The target was a transcriptional regulator, or possibly one domain of it: MGGLMHSTTTAFTHRGYLLNCAPARASDGSFQPYVVISRSSDGELVANRFFPSDLHFNDEDSAIAHARDWAVRWIDASSLTI

The starting binder was an antibody Fv, numbered sequentially along each chain: VH: EVKLLESGGGLVQPGGSQKLSCAASGFTFSKFFMSWVRQAPGKGLEWIGEIDFDGSLKNYTPSLKDKFIISRDNAKNTLYLQMSKVRSEDTALYYCAREWKTAFDYWGQGTTLTVSS VL: DIVMTQAAFSNPVTLGTSASISCRSSKSLVLSNGYTLLYWYLQKPGQSPQLLIYQLSNRYSGVPDRFSSSGSGTDFTLRISRVEAEDVGVYYCAQRYSAPMTFGGGTKLEIK

Computed backbone of the complex, before any changes:
């Protein structure tokens, strides 16, 4: 049980984009959201997003979810121009 | 044609406040990240901060955090920079810039803020 | 903060010859996906900056192919083959690998 929870999924796909949501680590061990967005078809880098430095989480999954949710919302809003 | 036009500069007393505007046209403003960048006289470029497409997330150069506030009004296609407690070192040409594929592909012509001594 | 270092001046160049402008970052700019977040901007006299190169080596639309950029994770070179009079200005390198985004101090290209 516990060993299967060591692996955290940080990469996702959404509407033809790859979302790498691996968080940054602060010196106190907390997790800061971060996301790199590339186009799935050719790997072209379309965005990277920093989040405010005072936004951090004690658990990795929360930081990943925060970055993923933002990226999904942005892709949905910007699909007509990118 | 993508255009960015900054305004609202001028002469300001030390300790004062000023709000700069950047009018955007020729693209769907509400889908783009925007940044402010400044250039002190005879100096290089300094990134001030950025705002995401709907204004929900903002990032700043740490020394300017809490002193400068970036906002946007997507219905008016306008980006703003609110400055408070200005000092002589804030004298600069202020540019707005559009982010595209992690780069700044369009810049305005800039508006000059002069903080008198 | 990542420091971007450039010499303030390049050697003056003769029209039609090649010029090189160097930039060094205090930290690697390579993302885990292999992209290098290094950018070049040109500020011509009296103008706002304009994008030349994004993500290390991609020329922006409308930028002549005599401009090229290459480098490692920390050492970068912008090359201008066959310099023209309108290439005069200050060249800035920049990074977006980490916040805050930072620029080099700029390198002035002069025609001899």

All complexes were modelled, and the binding outcomes drawn from them are predictions rather than measurements.

The first mutant, VL Y97H in CDR-L3, left predicted binding about the same. Tyrosine had only grazed target Y34, N48 and F50, and histidine did likewise, so neither ring appeared to contribute much. The starting design remained the template, the best design so far and the basis for the next edit.

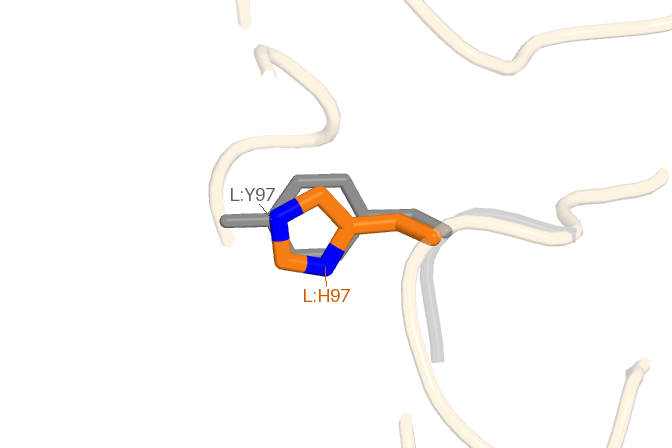
VL Y97H is shown with the old side chain in gray and the new in orange; target residues, otherwise blue, are too distant to be drawn. These views use one predicted model apiece and draw its polar contacts as dashes; only those that persist from model to model count as bonds in the text.

VH F53W, in CDR-H2, was neither favored nor disfavored by the calculation. Phenylalanine lay against R73, W74 and A77 on the target helix, and the larger indole also reached target W70. The smaller ring apparently covered this surface well enough, and it was retained.

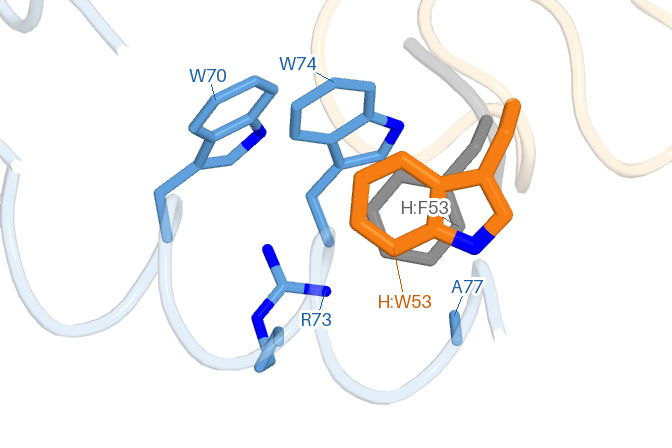
VH F53W is shown with target W70, R73, W74 and A77.

VL R96F, in CDR-L3, was predicted to diminish binding greatly. Arginine had hydrogen-bonded to both the backbone and side chain of target N48 while resting against N48 and F50. Phenylalanine kept only the bond from its own backbone, and nearby contacts with target E44 and L45 shifted. The lost hydrogen bonds and packing probably outweighed any relief from removing a positive charge near target R49. The edit was discarded.

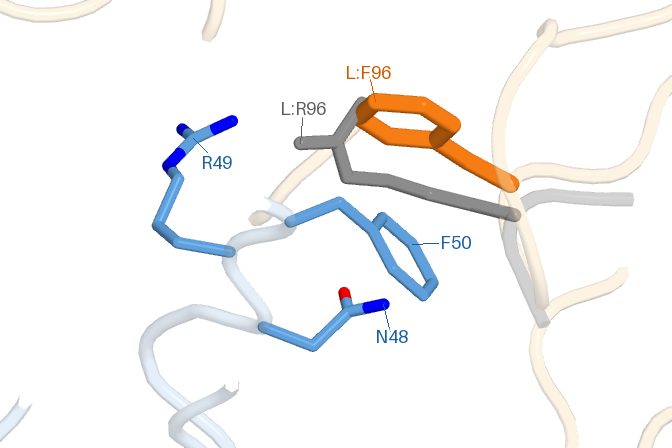
VL R96F is shown with target N48, R49 and F50.

A mutant combining VH L57I in CDR-H2 with VL Y35D in CDR-L1 was predicted to boost binding. Isoleucine preserved the hydrophobic contacts with target F51 and W70 but lost a backbone hydrogen bond to R49. Aspartate stayed against target L45, giving up tyrosine's contacts with G43 and E44, including a hydrogen bond to the G43 backbone. Nearby, VH F53 gained contact with target W70. These changes, mostly losses, did not readily explain the improvement, and neither edit could be credited alone. Both entered the template.

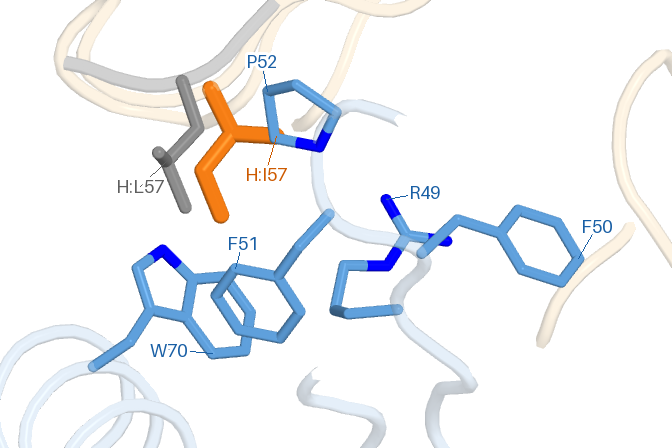
VH L57I is shown with target R49, F50, F51, P52 and W70.

VH W100K, in CDR-H3, was favored by the calculation. Neither side chain made a lasting contact with the target, so the effect was probably indirect. VH I57 now leaned on target R49, and VH E50 regained the salt bridge to R49 seen in the starting design. Replacing the bulky ring with a flexible chain may have let the loops settle around that arginine. The edit was carried forward.

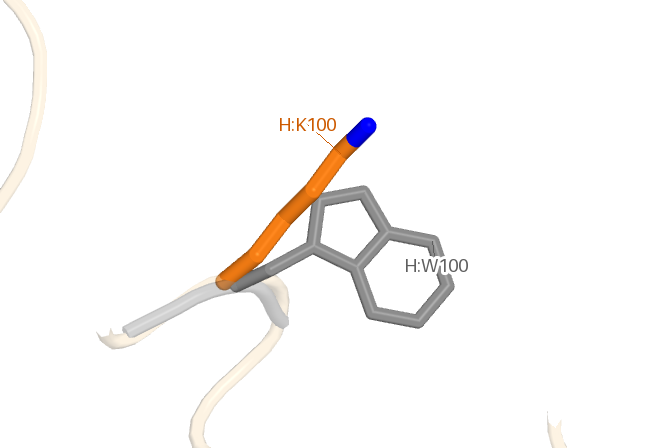
VH W100K is shown with no target residue near enough to be drawn.

VH F33D, in CDR-H1, was predicted to boost binding. Phenylalanine had lain against target R49, W70 and W74, whereas aspartate formed a salt bridge with R49. Elsewhere, VH K31 gained contact with target A77 but lost a backbone hydrogen bond to W74, and VH S56 lost its bond to target R73. Pairing with the arginine's charge seemed to be worth more than these bonds and the aromatic packing. This mutant became the template.

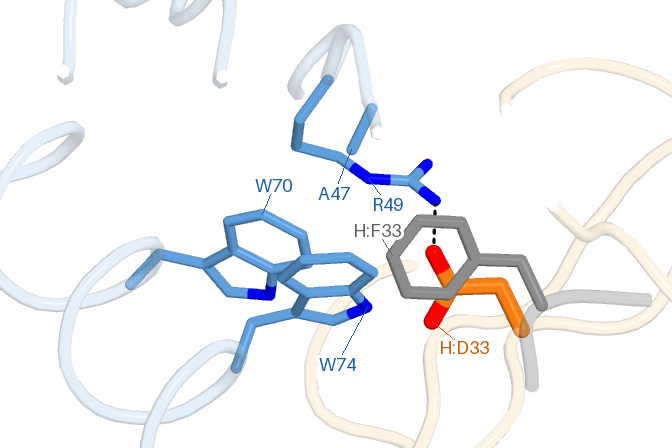
VH F33D is shown with target A47, R49, W70 and W74.

VH N59I, in CDR-H2, made little difference to predicted binding. Asparagine's hydrogen bond to the backbone of target F50 gave way to nonpolar contacts with F50, F51 and P52, while a salt bridge between VH E99 and target R49 disappeared. Gains and losses may have cancelled, and the template kept asparagine.

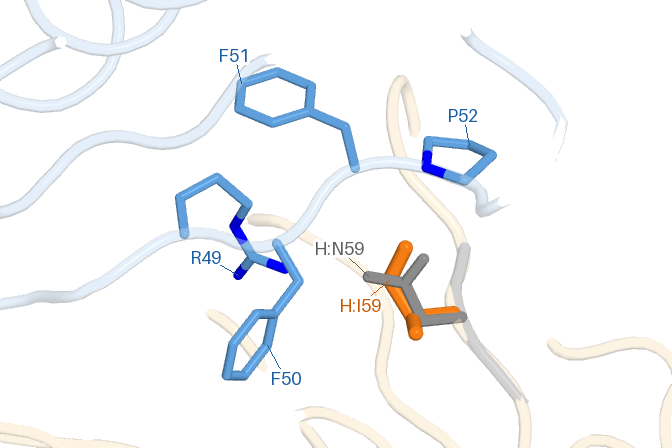
VH N59I is shown with target R49, F50, F51 and P52.

VH D54G, in the same loop, was neutral in the calculation. Glycine gave up the salt bridge to target R73 and made no stable contact of its own, although VH N59 gained contact with target F50. The bridge may have been worth little, as often happens when water competes for charged groups. The edit was not kept.

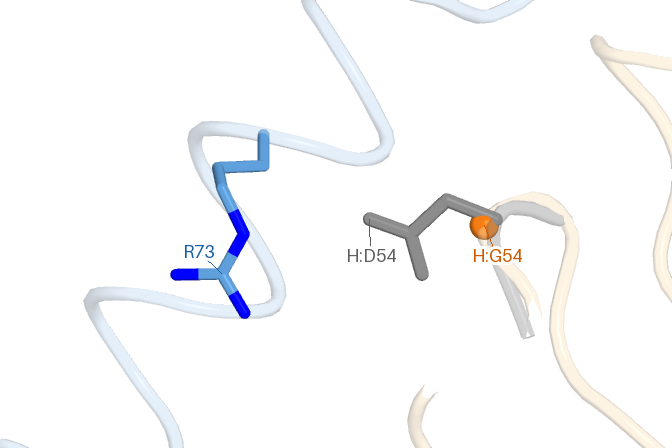
VH D54G is shown with target R73.

The VL D35P mutant was predicted to bind about as well as the template. Proline rested against target L45 just as aspartate had, suggesting that this CDR-L1 contact did not require a negative charge. Aspartate stayed in place.

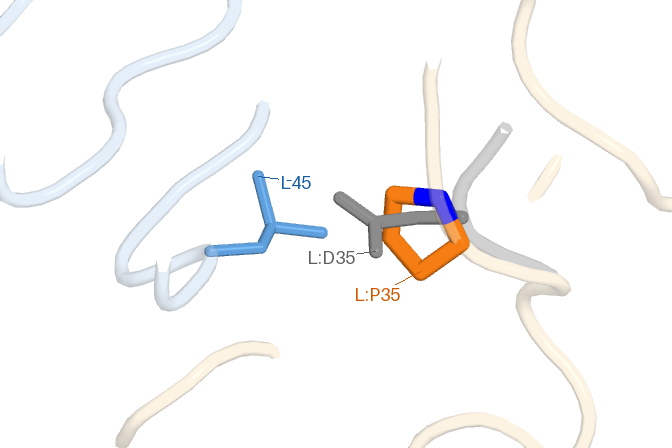
VL D35P is shown with target L45.

VH K31Q, in CDR-H1, left the prediction essentially unchanged. Like lysine, glutamine hydrogen-bonded to the backbone of target A77. It exchanged packing against target A77 and T81 for contact with S78, including a hydrogen bond from its own backbone. This looked like an even trade along the helix and was not adopted.

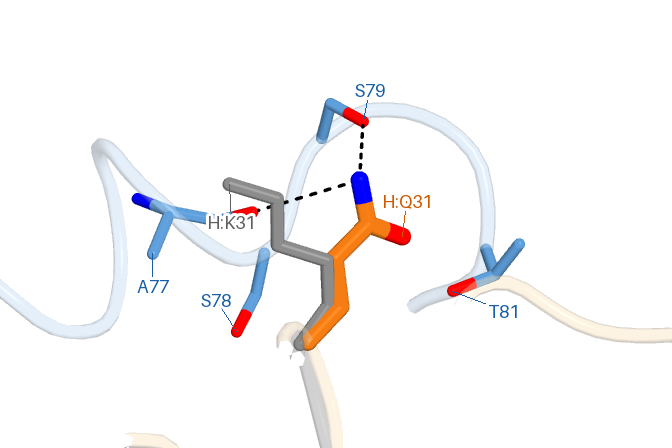
VH K31Q is shown with target A77, S78, S79 and T81.

VH K31W, at the same position, neither boosted nor diminished predicted binding. Tryptophan preserved the hydrogen bond to target A77 and spread across A77, S78, L80 and T81, while VH K101 came near the like-charged target R39. Since three quite different side chains fared alike, extra coverage here seemed to offer little. Lysine was retained.

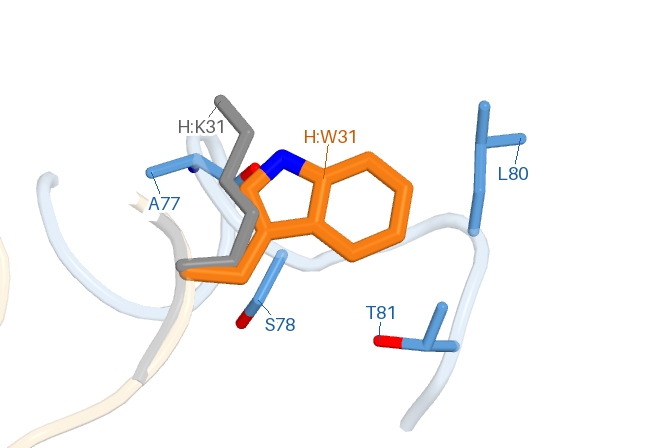
VH K31W is shown with target A77, S78, L80 and T81.

VH D33F and VH I57L, which together restored two starting residues, were strongly disfavored by the calculation. Phenylalanine touched target R49 and W70 but could not replace aspartate's salt bridge. Leucine kept target F51 and W70 while trading R49 for P52. The bridge from VH E50 to target R49 also vanished, as did packing of VH K31 against target A77 and VH F53 against target W70. Poorer charge pairing around R49 was a plausible cause, consistent with the earlier VH F33D result, though leucine's share could not be separated. Neither edit was kept.

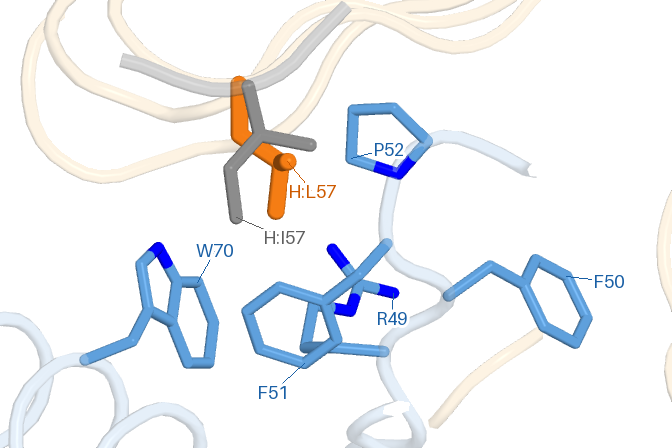
VH I57L is shown with target R49, F50, F51, P52 and W70.

VL D35K reversed a charge in CDR-L1 with no appreciable effect on predicted binding. Lysine met target L45 as aspartate and proline had, strengthening the inference that this position tolerated varied chemistry. The template was unchanged.

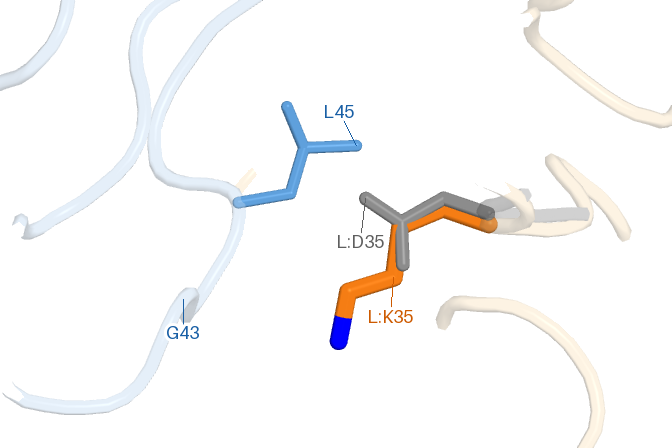
VL D35K is shown with target G43 and L45.

VH S56A, in CDR-H2, came out level with the template in the calculation. Serine, having already lost its hydrogen bond, only brushed target W70 and R73, and alanine only brushed R73. The hydroxyl appeared dispensable, but removing it brought no advantage, so serine remained.

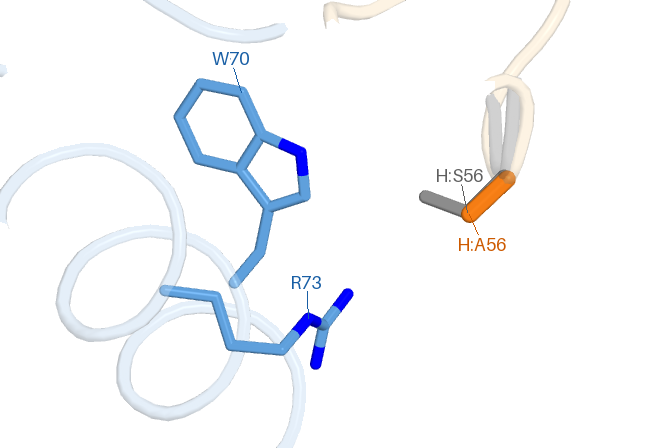
VH S56A is shown with target W70 and R73.

The paired CDR-H2 edits VH D52G and VH F53H were predicted to diminish binding sharply. Aspartate had lain against target W70 and hydrogen-bonded to it, whereas glycine merely skimmed R49. Histidine kept phenylalanine's contacts with target W70 and W74 but lost R73 and A77. The salt bridge from VH D54 to target R73 also broke. A new hydrogen bond from VH D33 to target W74 and contact between VH N59 and target F50 did not compensate. The loop's hold on the helix had probably loosened, although neither edit could be blamed alone. Both were discarded.

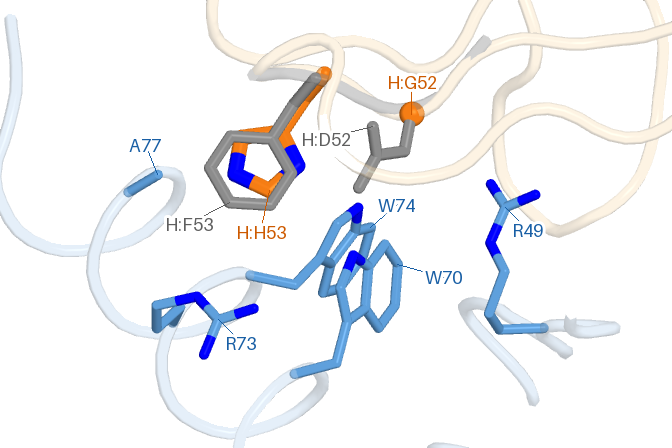
VH D52G and VH F53H are shown with target R49, W70, R73, W74 and A77.

VH K101I, in CDR-H3, was neither favored nor disfavored by the calculation. Lysine had lain alongside target E44 in a salt bridge, while isoleucine made only glancing contact with E44, L45 and V46. This ion pair with a target loop apparently added little net stability. The template kept lysine.

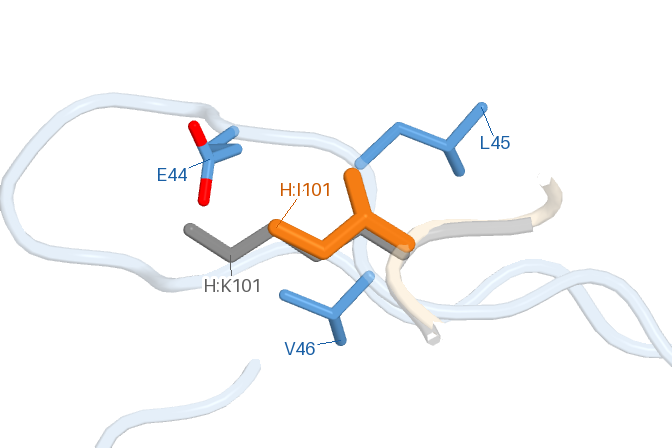
VH K101I is shown with target E44, L45 and V46.

With VL L31S, in CDR-L1, predicted binding stayed about the same. Leucine had touched V36 on a target strand, and the smaller, polar serine found no consistent partner. That hydrophobic contact therefore seemed minor, and the edit was not carried forward.

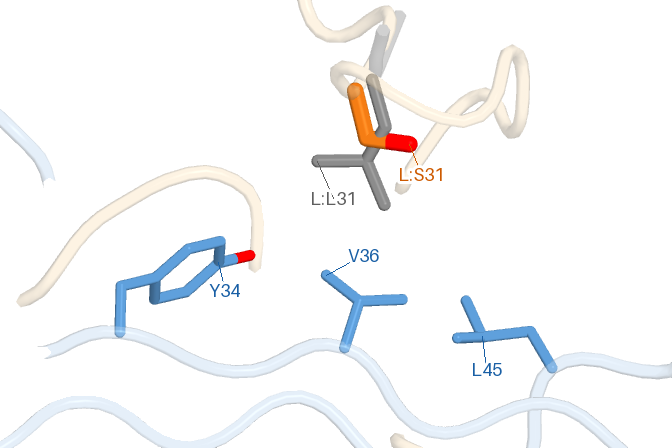
VL L31S is shown with target Y34, V36 and L45.

VH E50D, in CDR-H2, also produced no clear change in predicted binding. The shorter acid still formed the salt bridge to target R49, although VH E99 lost its own bridge to that residue and VL R96 lost contact with target F50. Either acid apparently served, and glutamate was retained.

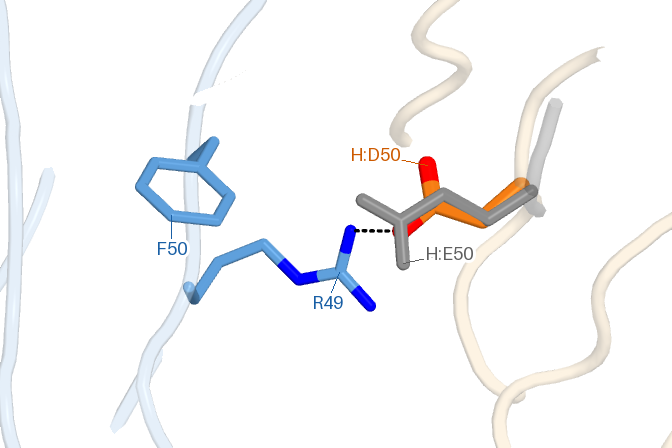
VH E50D is shown with target R49 and F50.

The best design overall carried VH F33D, VH L57I, VH W100K and VL Y35D, and the calculation favored it over the starting Fv by a wide margin, with a confidently modelled interface. Its sequence was: VH: EVKLLESGGGLVQPGGSQKLSCAASGFTFSKFDMSWVRQAPGKGLEWIGEIDFDGSIKNYTPSLKDKFIISRDNAKNTLYLQMSKVRSEDTALYYCAREKKTAFDYWGQGTTLTVSS VL: DIVMTQAAFSNPVTLGTSASISCRSSKSLVLSNGDTLLYWYLQKPGQSPQLLIYQLSNRYSGVPDRFSSSGSGTDFTLRISRVEAEDVGVYYCAQRYSAPMTFGGGTKLEIK

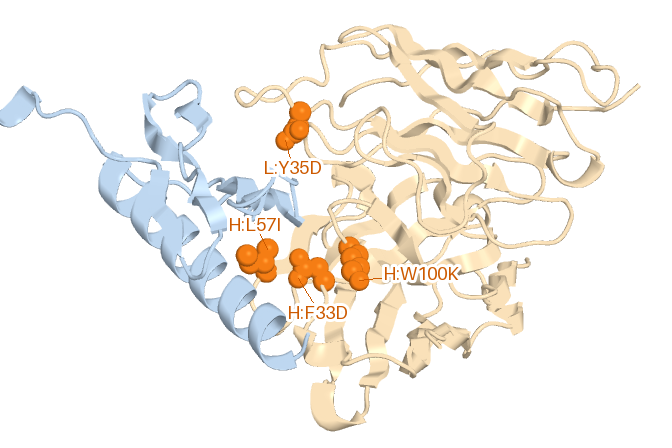
The whole final complex is shown with the target in pale blue, the binder in pale orange and the side chains that differ from the start as orange spheres.

Against this target, the predictions favored acidic side chains around target R49, supplied by VH D33, E50 and E99, with the clearest evidence for aspartate at VH 33. They also favored arginine at VL 96, hydrogen-bonded to N48 on the same target strand. On the target helix from W70 to A77, the preferred pairing was a hydrogen-bonding aspartate at VH 52 and a large aromatic ring, phenylalanine or tryptophan, at VH 53. Lysine was preferred to tryptophan at VH 100 despite making no stable contact. Isoleucine at VH 57 provided a nonpolar surface for target R49, F51 and W70, though its effect was never isolated.

The calculation was tolerant of the substitutions tried singly at VH 31, 54, 56, 59 and 101 and at VL 31, 35 and 97, even when they added packing or removed a salt bridge to target E44 or R73. The changes it argued against were phenylalanine at VL 96, a return to phenylalanine at VH 33, and glycine with histidine at VH 52 and 53.